Shaping a minibinder for a bacterial four-helix bundle protein

The target is a bacterial four-helix bundle protein, and the sequence used here may be one domain of it. The binding site is mostly helical, with a hydrophobic patch bordered by polar and charged side chains.

Target sequence: MGVSIVSKTNFKELKIWQIAKDIAVDVYKITDSSSIKNDFSLRDQMRRAAVSIASNIAEGNDRESNKEFIRFLYISKGSCSELITQLMIAKEIGYIGSIEADALEEKIQKASQMIGSLIKSLYKLVNE

Starting minibinder, 78 residues: SDDDAAEDERNFRRLGGQLQAAIAGYAARNPYDPNDPSPPVYQTIKRLFDAFRPLVSPDDVNWDVAADLVAVIAKQLQ

The binder presents its second and third helices to this site. Each step mutates the current lead, the best design so far, and is compared with it. All structures and outcomes are computed predictions, and nothing has been measured.

What does P54D+P58E do to the starting design? Binder Pro54, in helix 2, only grazes target Lys124, and Pro58, in the following loop, has no consistent partner. The modelled interaction gets much stronger, and this variant becomes the current lead. Asp54 rests against target Lys124 and forms a salt bridge with it, while Glu58 pairs with target Lys120. Binder Ala51 gives up its packing and backbone hydrogen bond with target Ser121. Matching the lysines with acidic side chains probably outweighs that loss, though neither mutation can be credited alone.

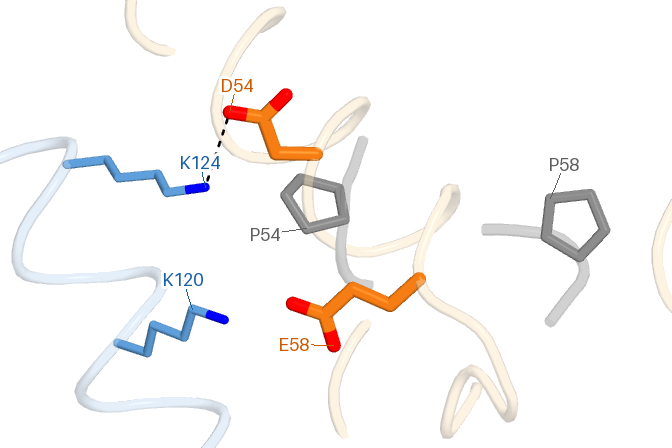
P54D+P58E beside target Lys120 and Lys124, with old side chains in gray, new ones in orange and target residues in blue. Only one of the repeated predictions is pictured each time, with dashes for its possible hydrogen bonds; the discussion ignores those that don't recur across predictions.

How does R47Y fare? In the current lead, binder Arg47 in helix 2 lies against target Lys124. The mutation is computed to be strongly unfavorable, so arginine stays. Tyr47 sits against target Glu128 instead. A flexible, positive side chain may suit the target's acidic chain end better than an aromatic ring does.

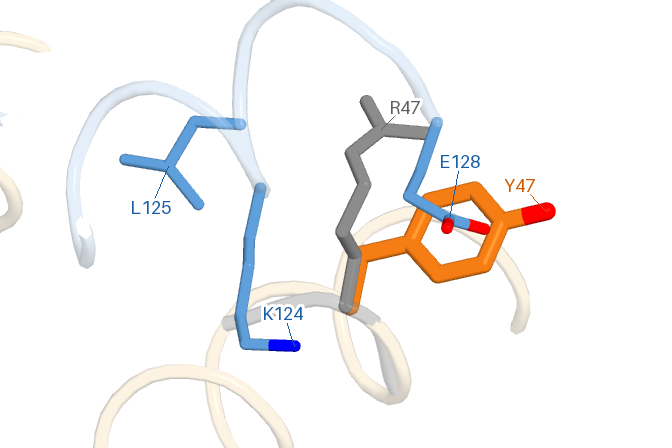
R47Y with target Lys124, Leu125 and Glu128.

What follows from D68N+Q78R? Binder Asp68, in helix 3, touches target Leu14 and Lys15 and hydrogen bonds to the backbone of Lys15 and Ile16. The binder's terminal Gln78 just brushes the target from Val6 to Thr9. The modelled interaction gets much weaker, and the pair is dropped. The binder can no longer be placed reliably, so its new contacts are unknown. A carboxylate accepts hydrogen bonds from backbone NH groups better than a neutral amide does, which makes D68N a plausible cause, but Q78R may contribute.

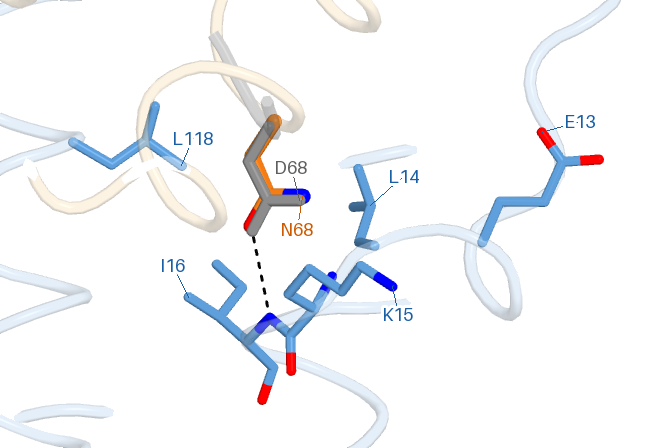
D68N with target Leu14, Lys15, Ile16 and Leu118.

What about D64W+D68E? Binder Asp64, in helix 3, leans on target Lys15, next to the backbone that Asp68 holds. This pair is computed to be highly unfavorable and is set aside. Again, no dependable arrangement of the complex emerges. Glutamate keeps the charge but may be too long for the backbone hydrogen bonds, or tryptophan may crowd its surroundings. The step cannot separate these explanations.

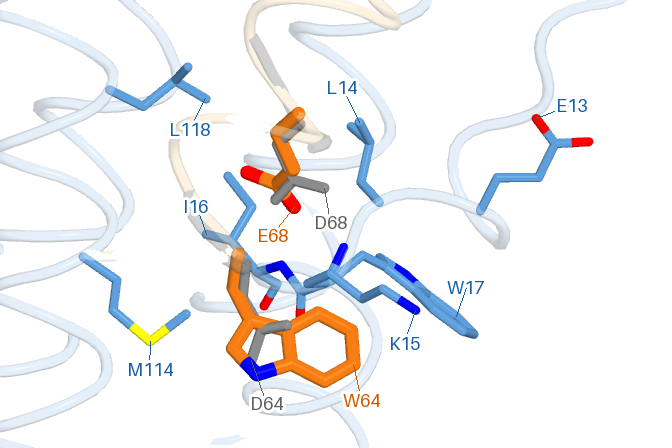
D64W+D68E laid onto the earlier design's pose, near target Leu14, Lys15, Ile16 and Met114.

What happens with L48S? Binder Leu48, in helix 2, makes hydrophobic contact with target Leu125. The modelled interaction gets stronger, and Ser48 joins Asp54 and Glu58 in the current lead. Serine hardly reaches Leu125, and binder Ala51 loses contact with target Lys124. These contacts do not explain the gain, although a smaller side chain might let the helices settle more comfortably.

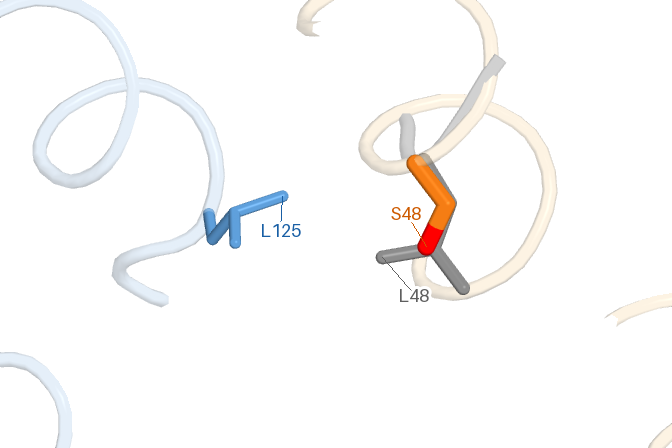
L48S next to target Leu125.

How does the interface respond to N62W? Binder Asn62, in the loop before helix 3, touches target Met114. The change is computed to be unfavorable and is not kept. Trp62 still meets Met114 and also reaches target Lys110. The added contact brings no benefit, perhaps because such a large ring is awkward to accommodate in this loop.

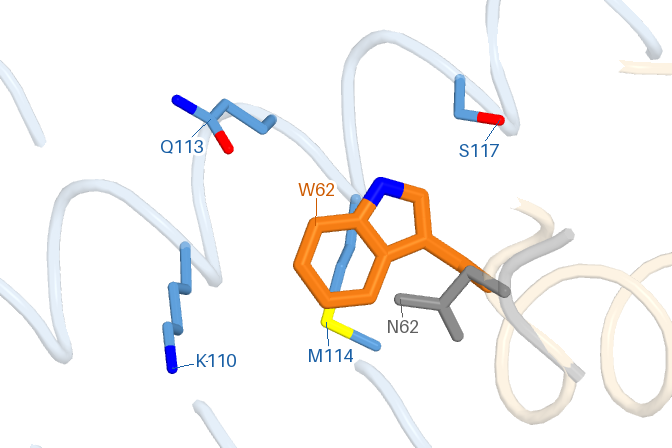
N62W among target Lys110, Gln113, Met114 and Ser117.

What comes of N62D+A66V? Binder Asn62 again starts against target Met114, while Ala66 in helix 3 makes no lasting contact with the target. The modelled interaction stays about the same, and the current lead stands. Asp62 trades the Met114 contact for a salt bridge with target Lys110, Val66 remains unengaged, and binder Asp68 picks up contact with target Leu118. The gains and losses may cancel, or the new charge pair may simply be worth little.

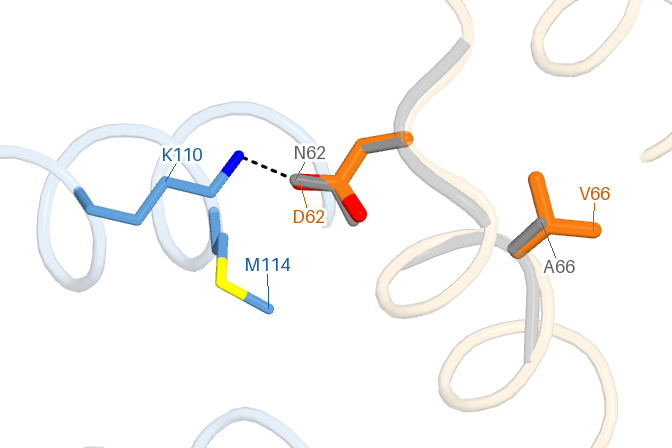
N62D+A66V with target Lys110 and Met114.

What is the effect of F12R? Binder Phe12 sits in helix 1 and has no regular partner on the target. Predicted binding is essentially unchanged, and the mutation is not carried forward. Arg12 finds no partner either, which probably explains the result. Elsewhere, binder Val72 loses contact with target Leu122 at no evident cost.

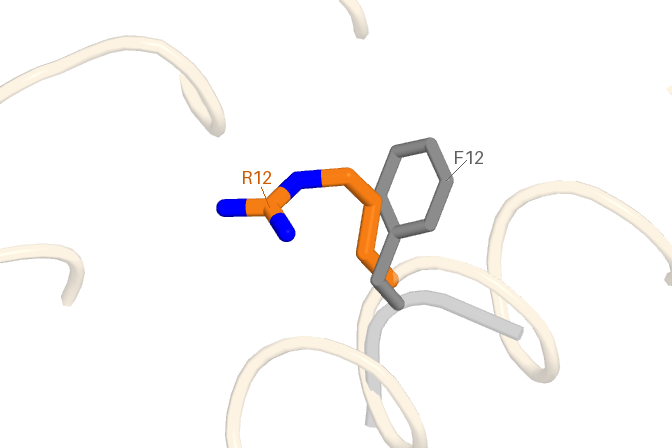
F12R, with no target residue close enough to be drawn.

Where does K75H leave the design? Binder Lys75, in helix 3, lies against target Asn10 and hydrogen bonds to the backbone of target Asn61. The mutation is computed to be about neutral, so lysine remains. His75 only skims Asn10 and lacks the hydrogen bond, and binder Val72 again parts from target Leu122. The lysine's contacts therefore seem to contribute little.

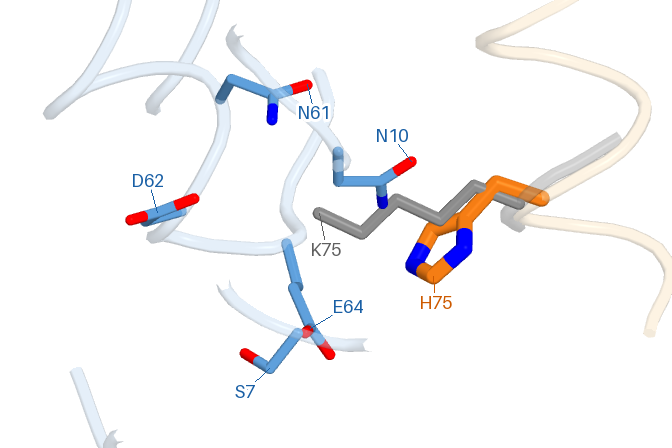
K75H near target Ser7, Asn10 and Asn61.

How does N62D+V72I compare? Binder Asn62 touches target Met114, and Val72 in helix 3 nestles against target Phe69 and Leu122. The modelled interaction holds roughly steady, and neither mutation is adopted. Asp62 forms its salt bridge with target Lys110, this time keeping Met114. Ile72 retains valine's partners and adds target Leu14 and Leu118. More contacts evidently need not mean stronger predicted binding.

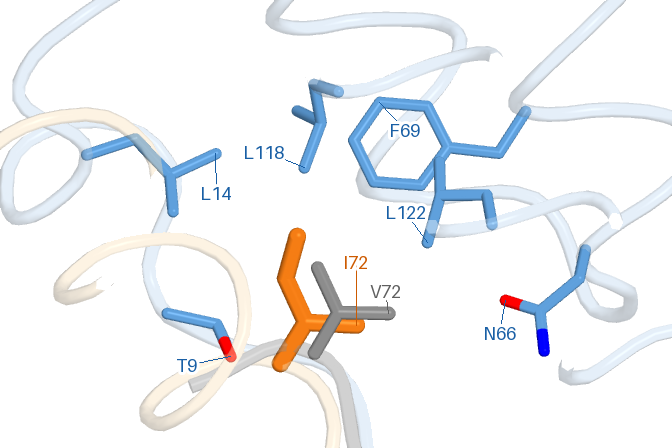
V72I among target Leu14, Phe69, Leu118 and Leu122.

What does I73F do? Binder Ile73, in helix 3, rests on target Leu125. The modelled interaction gets weaker, so isoleucine is retained. Phe73 touches the same leucine, and binder Ala51 regains contact with target Lys124. The contacts offer no clear cause, but a rigid ring may fit this spot less well than an aliphatic chain.

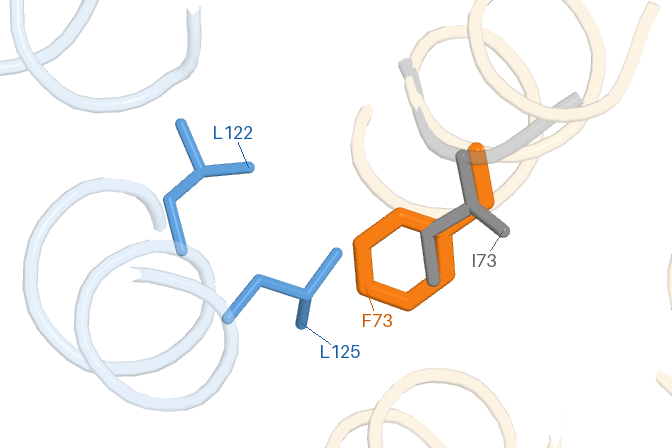
I73F beside target Leu122 and Leu125.

What happens with V72I on its own? Binder Val72 starts against target Phe69 and Leu122. The computed result is about level with the current lead, which keeps its valine. Ile72 again extends to target Leu14 and Leu118, while binder Lys75 loses its hydrogen bond to the backbone of target Asn61. The patch appears to have room for an extra carbon without rewarding it.

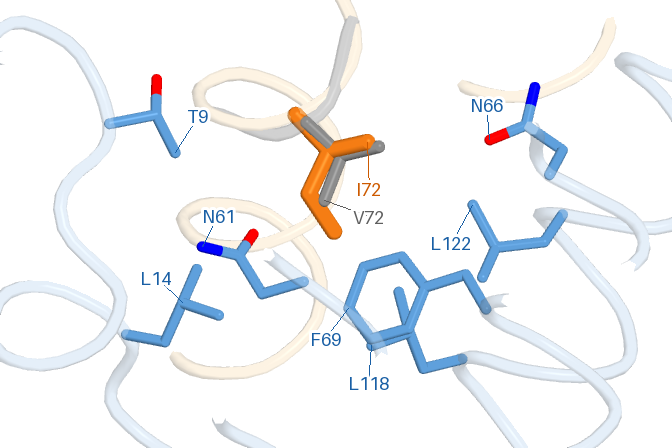
V72I with target Leu14, Asn61, Phe69, Leu118 and Leu122.

How does V65F turn out? Binder Val65, in helix 3, fits against target Met114, Ser117 and Leu118. The mutation is computed to be strongly unfavorable and is discarded. Phe65 has the same neighbors, but binder Asp54 loses its packing and salt bridge with target Lys124, and Glu58 loses its salt bridge with target Lys120. The larger ring probably props the binder away from those lysines, so the damage appears away from the mutated position.

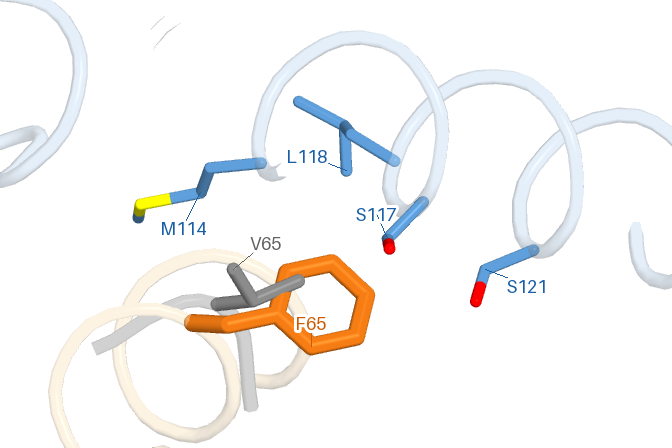
V65F against target Met114, Ser117, Leu118 and Ser121.

What results from L69F+V72D? In helix 3, binder Leu69 contacts target Leu118 and Ser121, and Val72 contacts target Phe69 and Leu122. The modelled interaction gets far weaker, and both mutations are left behind. The binder's new phenylalanine spreads onto target Leu122 and Leu125 as well, while Asp72 keeps valine's neighbors and hydrogen bonds to target Asn66. The binder shifts, its Ile73 leaving target Leu125 and its Gln76 losing a hydrogen bond to Asn66. Extra bulk, a charge in hydrophobic surroundings, or both could be responsible.

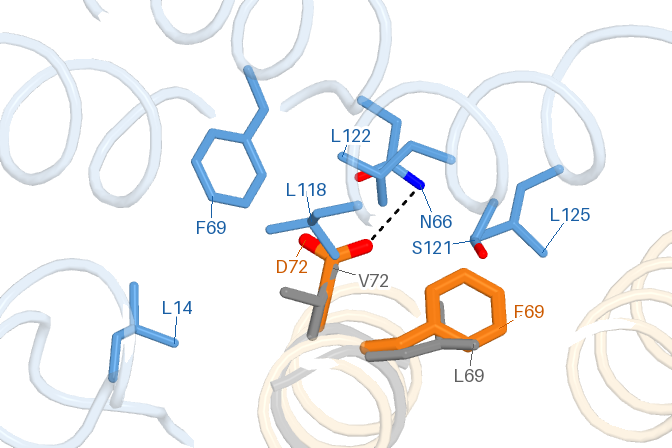
L69F+V72D with target Asn66, Phe69, Leu118, Ser121, Leu122 and Leu125.

What about D64E? Binder Asp64 lies against target Lys15. There is little change in the modelled interaction, and aspartate stays. Glu64 keeps that contact and also reaches target Met114. Either length of acidic side chain seems acceptable beside the lysine.

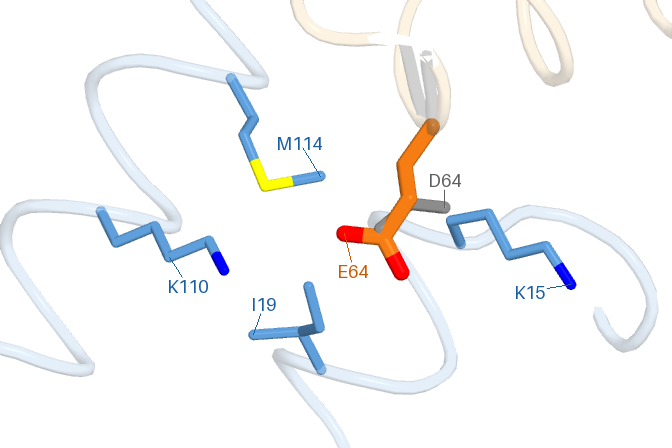
D64E near target Lys15 and Met114.

How does K75S fare? Binder Lys75 touches target Asn10 and hydrogen bonds to the backbone of target Asn61. This step is computed to be roughly neutral, leaving the current lead in place. Ser75 instead contacts target Lys8 and Thr9 and hydrogen bonds to the Thr9 backbone, while binder Val72 loses touch with target Leu122. Taken with the histidine variant, this suggests that position 75 accepts quite different polar side chains.

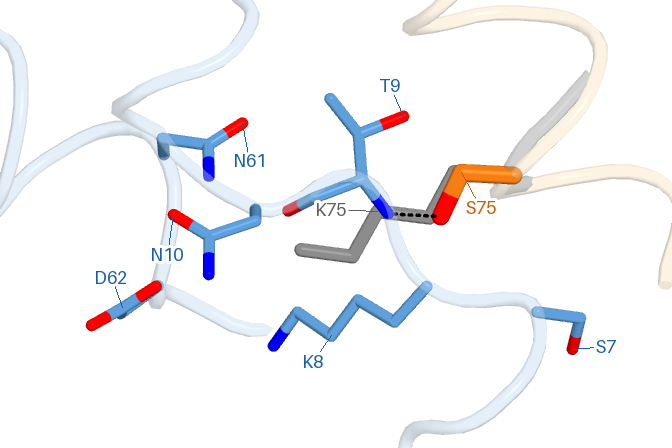
K75S with target Lys8, Thr9, Asn10 and Asn61.

What follows from A51Y? Binder Ala51, in helix 2, sets its methyl group against target Leu125. The modelled interaction gets much weaker, so alanine is kept. Tyr51 touches target Lys124, Leu125 and Glu128 and hydrogen bonds to the Lys124 backbone. However, binder Asp54 comes away from Lys124, and both it and Glu58 lose their salt bridges. As with V65F, a large ring seems to gain its place at the expense of more valuable charge pairs.

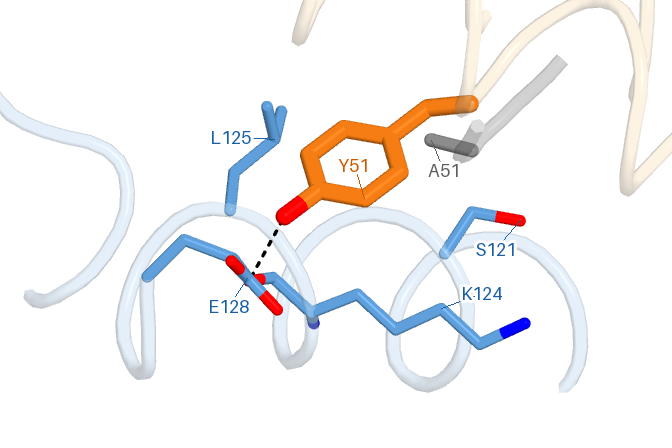
A51Y beside target Ser121, Lys124, Leu125 and Glu128.

What is the effect of A71S+I73M? In helix 3, binder Ala71 lightly brushes target Leu14, and Ile73 rests on target Leu125. Predicted binding is about the same, and the pair is not taken up. Ser71 and Met73 reproduce those contacts, while binder Val72 slips away from target Leu122. Flexible methionine may adapt to Leu125 more readily than phenylalanine does, though it is not tested alone.

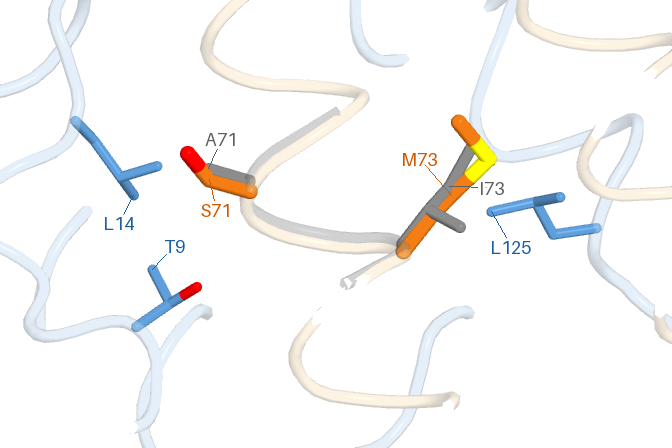
A71S+I73M with target Thr9, Leu14 and Leu125.

How does A5D+Q76N compare? Binder Ala5, in helix 1, has no stable target contact, and Gln76 in helix 3 hydrogen bonds to target Asn66. The pair is computed to be about neutral and is not carried forward. Asp5 stays out of the interface, Asn76 keeps the bond to Asn66, and binder Asp68 gains contact with target Leu118. The shorter amide appears able to do the same job.

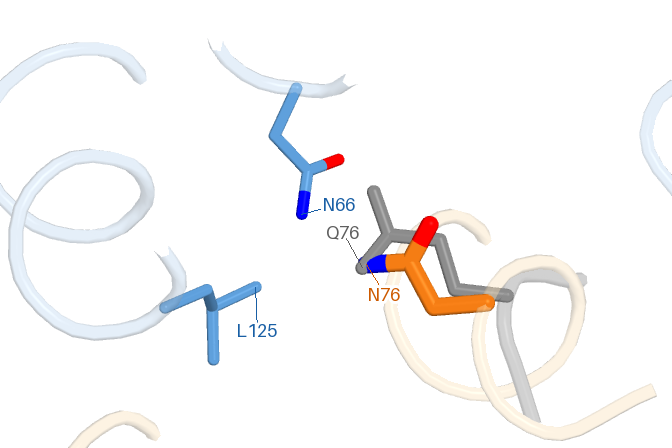
Q76N near target Asn66 and Leu125.

The best design overall is P54D+P58E+L48S. Its modelled interaction is much stronger than that of the starting design, and its interface is predicted with confidence.

Final sequence: SDDDAAEDERNFRRLGGQLQAAIAGYAARNPYDPNDPSPPVYQTIKRSFDAFRDLVSEDDVNWDVAADLVAVIAKQLQ

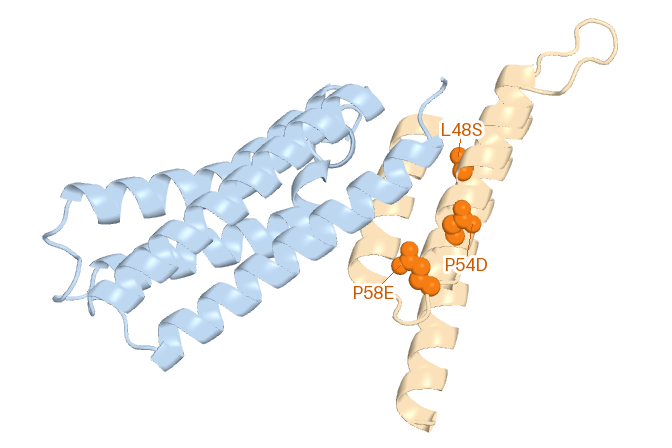
The whole final complex, with the target in pale blue, the binder in pale orange and the side chains that differ from the start as orange spheres.

The predictions favor a binder that covers the target's hydrophobic patch with moderately sized aliphatic side chains. Binder Val65 meets target Met114 and Leu118, Leu69 meets Leu118 and Ser121, Val72 meets Phe69 and Leu122, and Ile73 meets Leu125. Beside this core, they favor acidic residues at binder positions 54 and 58, paired with target Lys124 and Lys120. They also favor small residues at binder positions 48 and 51, and arginine over tyrosine at 47, which in the final complex touches target Leu125 and hydrogen bonds to Asn127. Binder Asp68 is best left on the backbone of target Lys15 and Ile16, although its replacements are seen only alongside other mutations.

Binder positions 64, 75 and 76 tolerate the polar alternatives tried, and position 72 accepts isoleucine. The predictions argue against aromatic rings at binder positions 47, 51, 62, 65 and 73, and against combining a ring at 69 with a negative charge at 72. Above all, they disfavor added bulk that costs the salt bridges to target Lys120 and Lys124.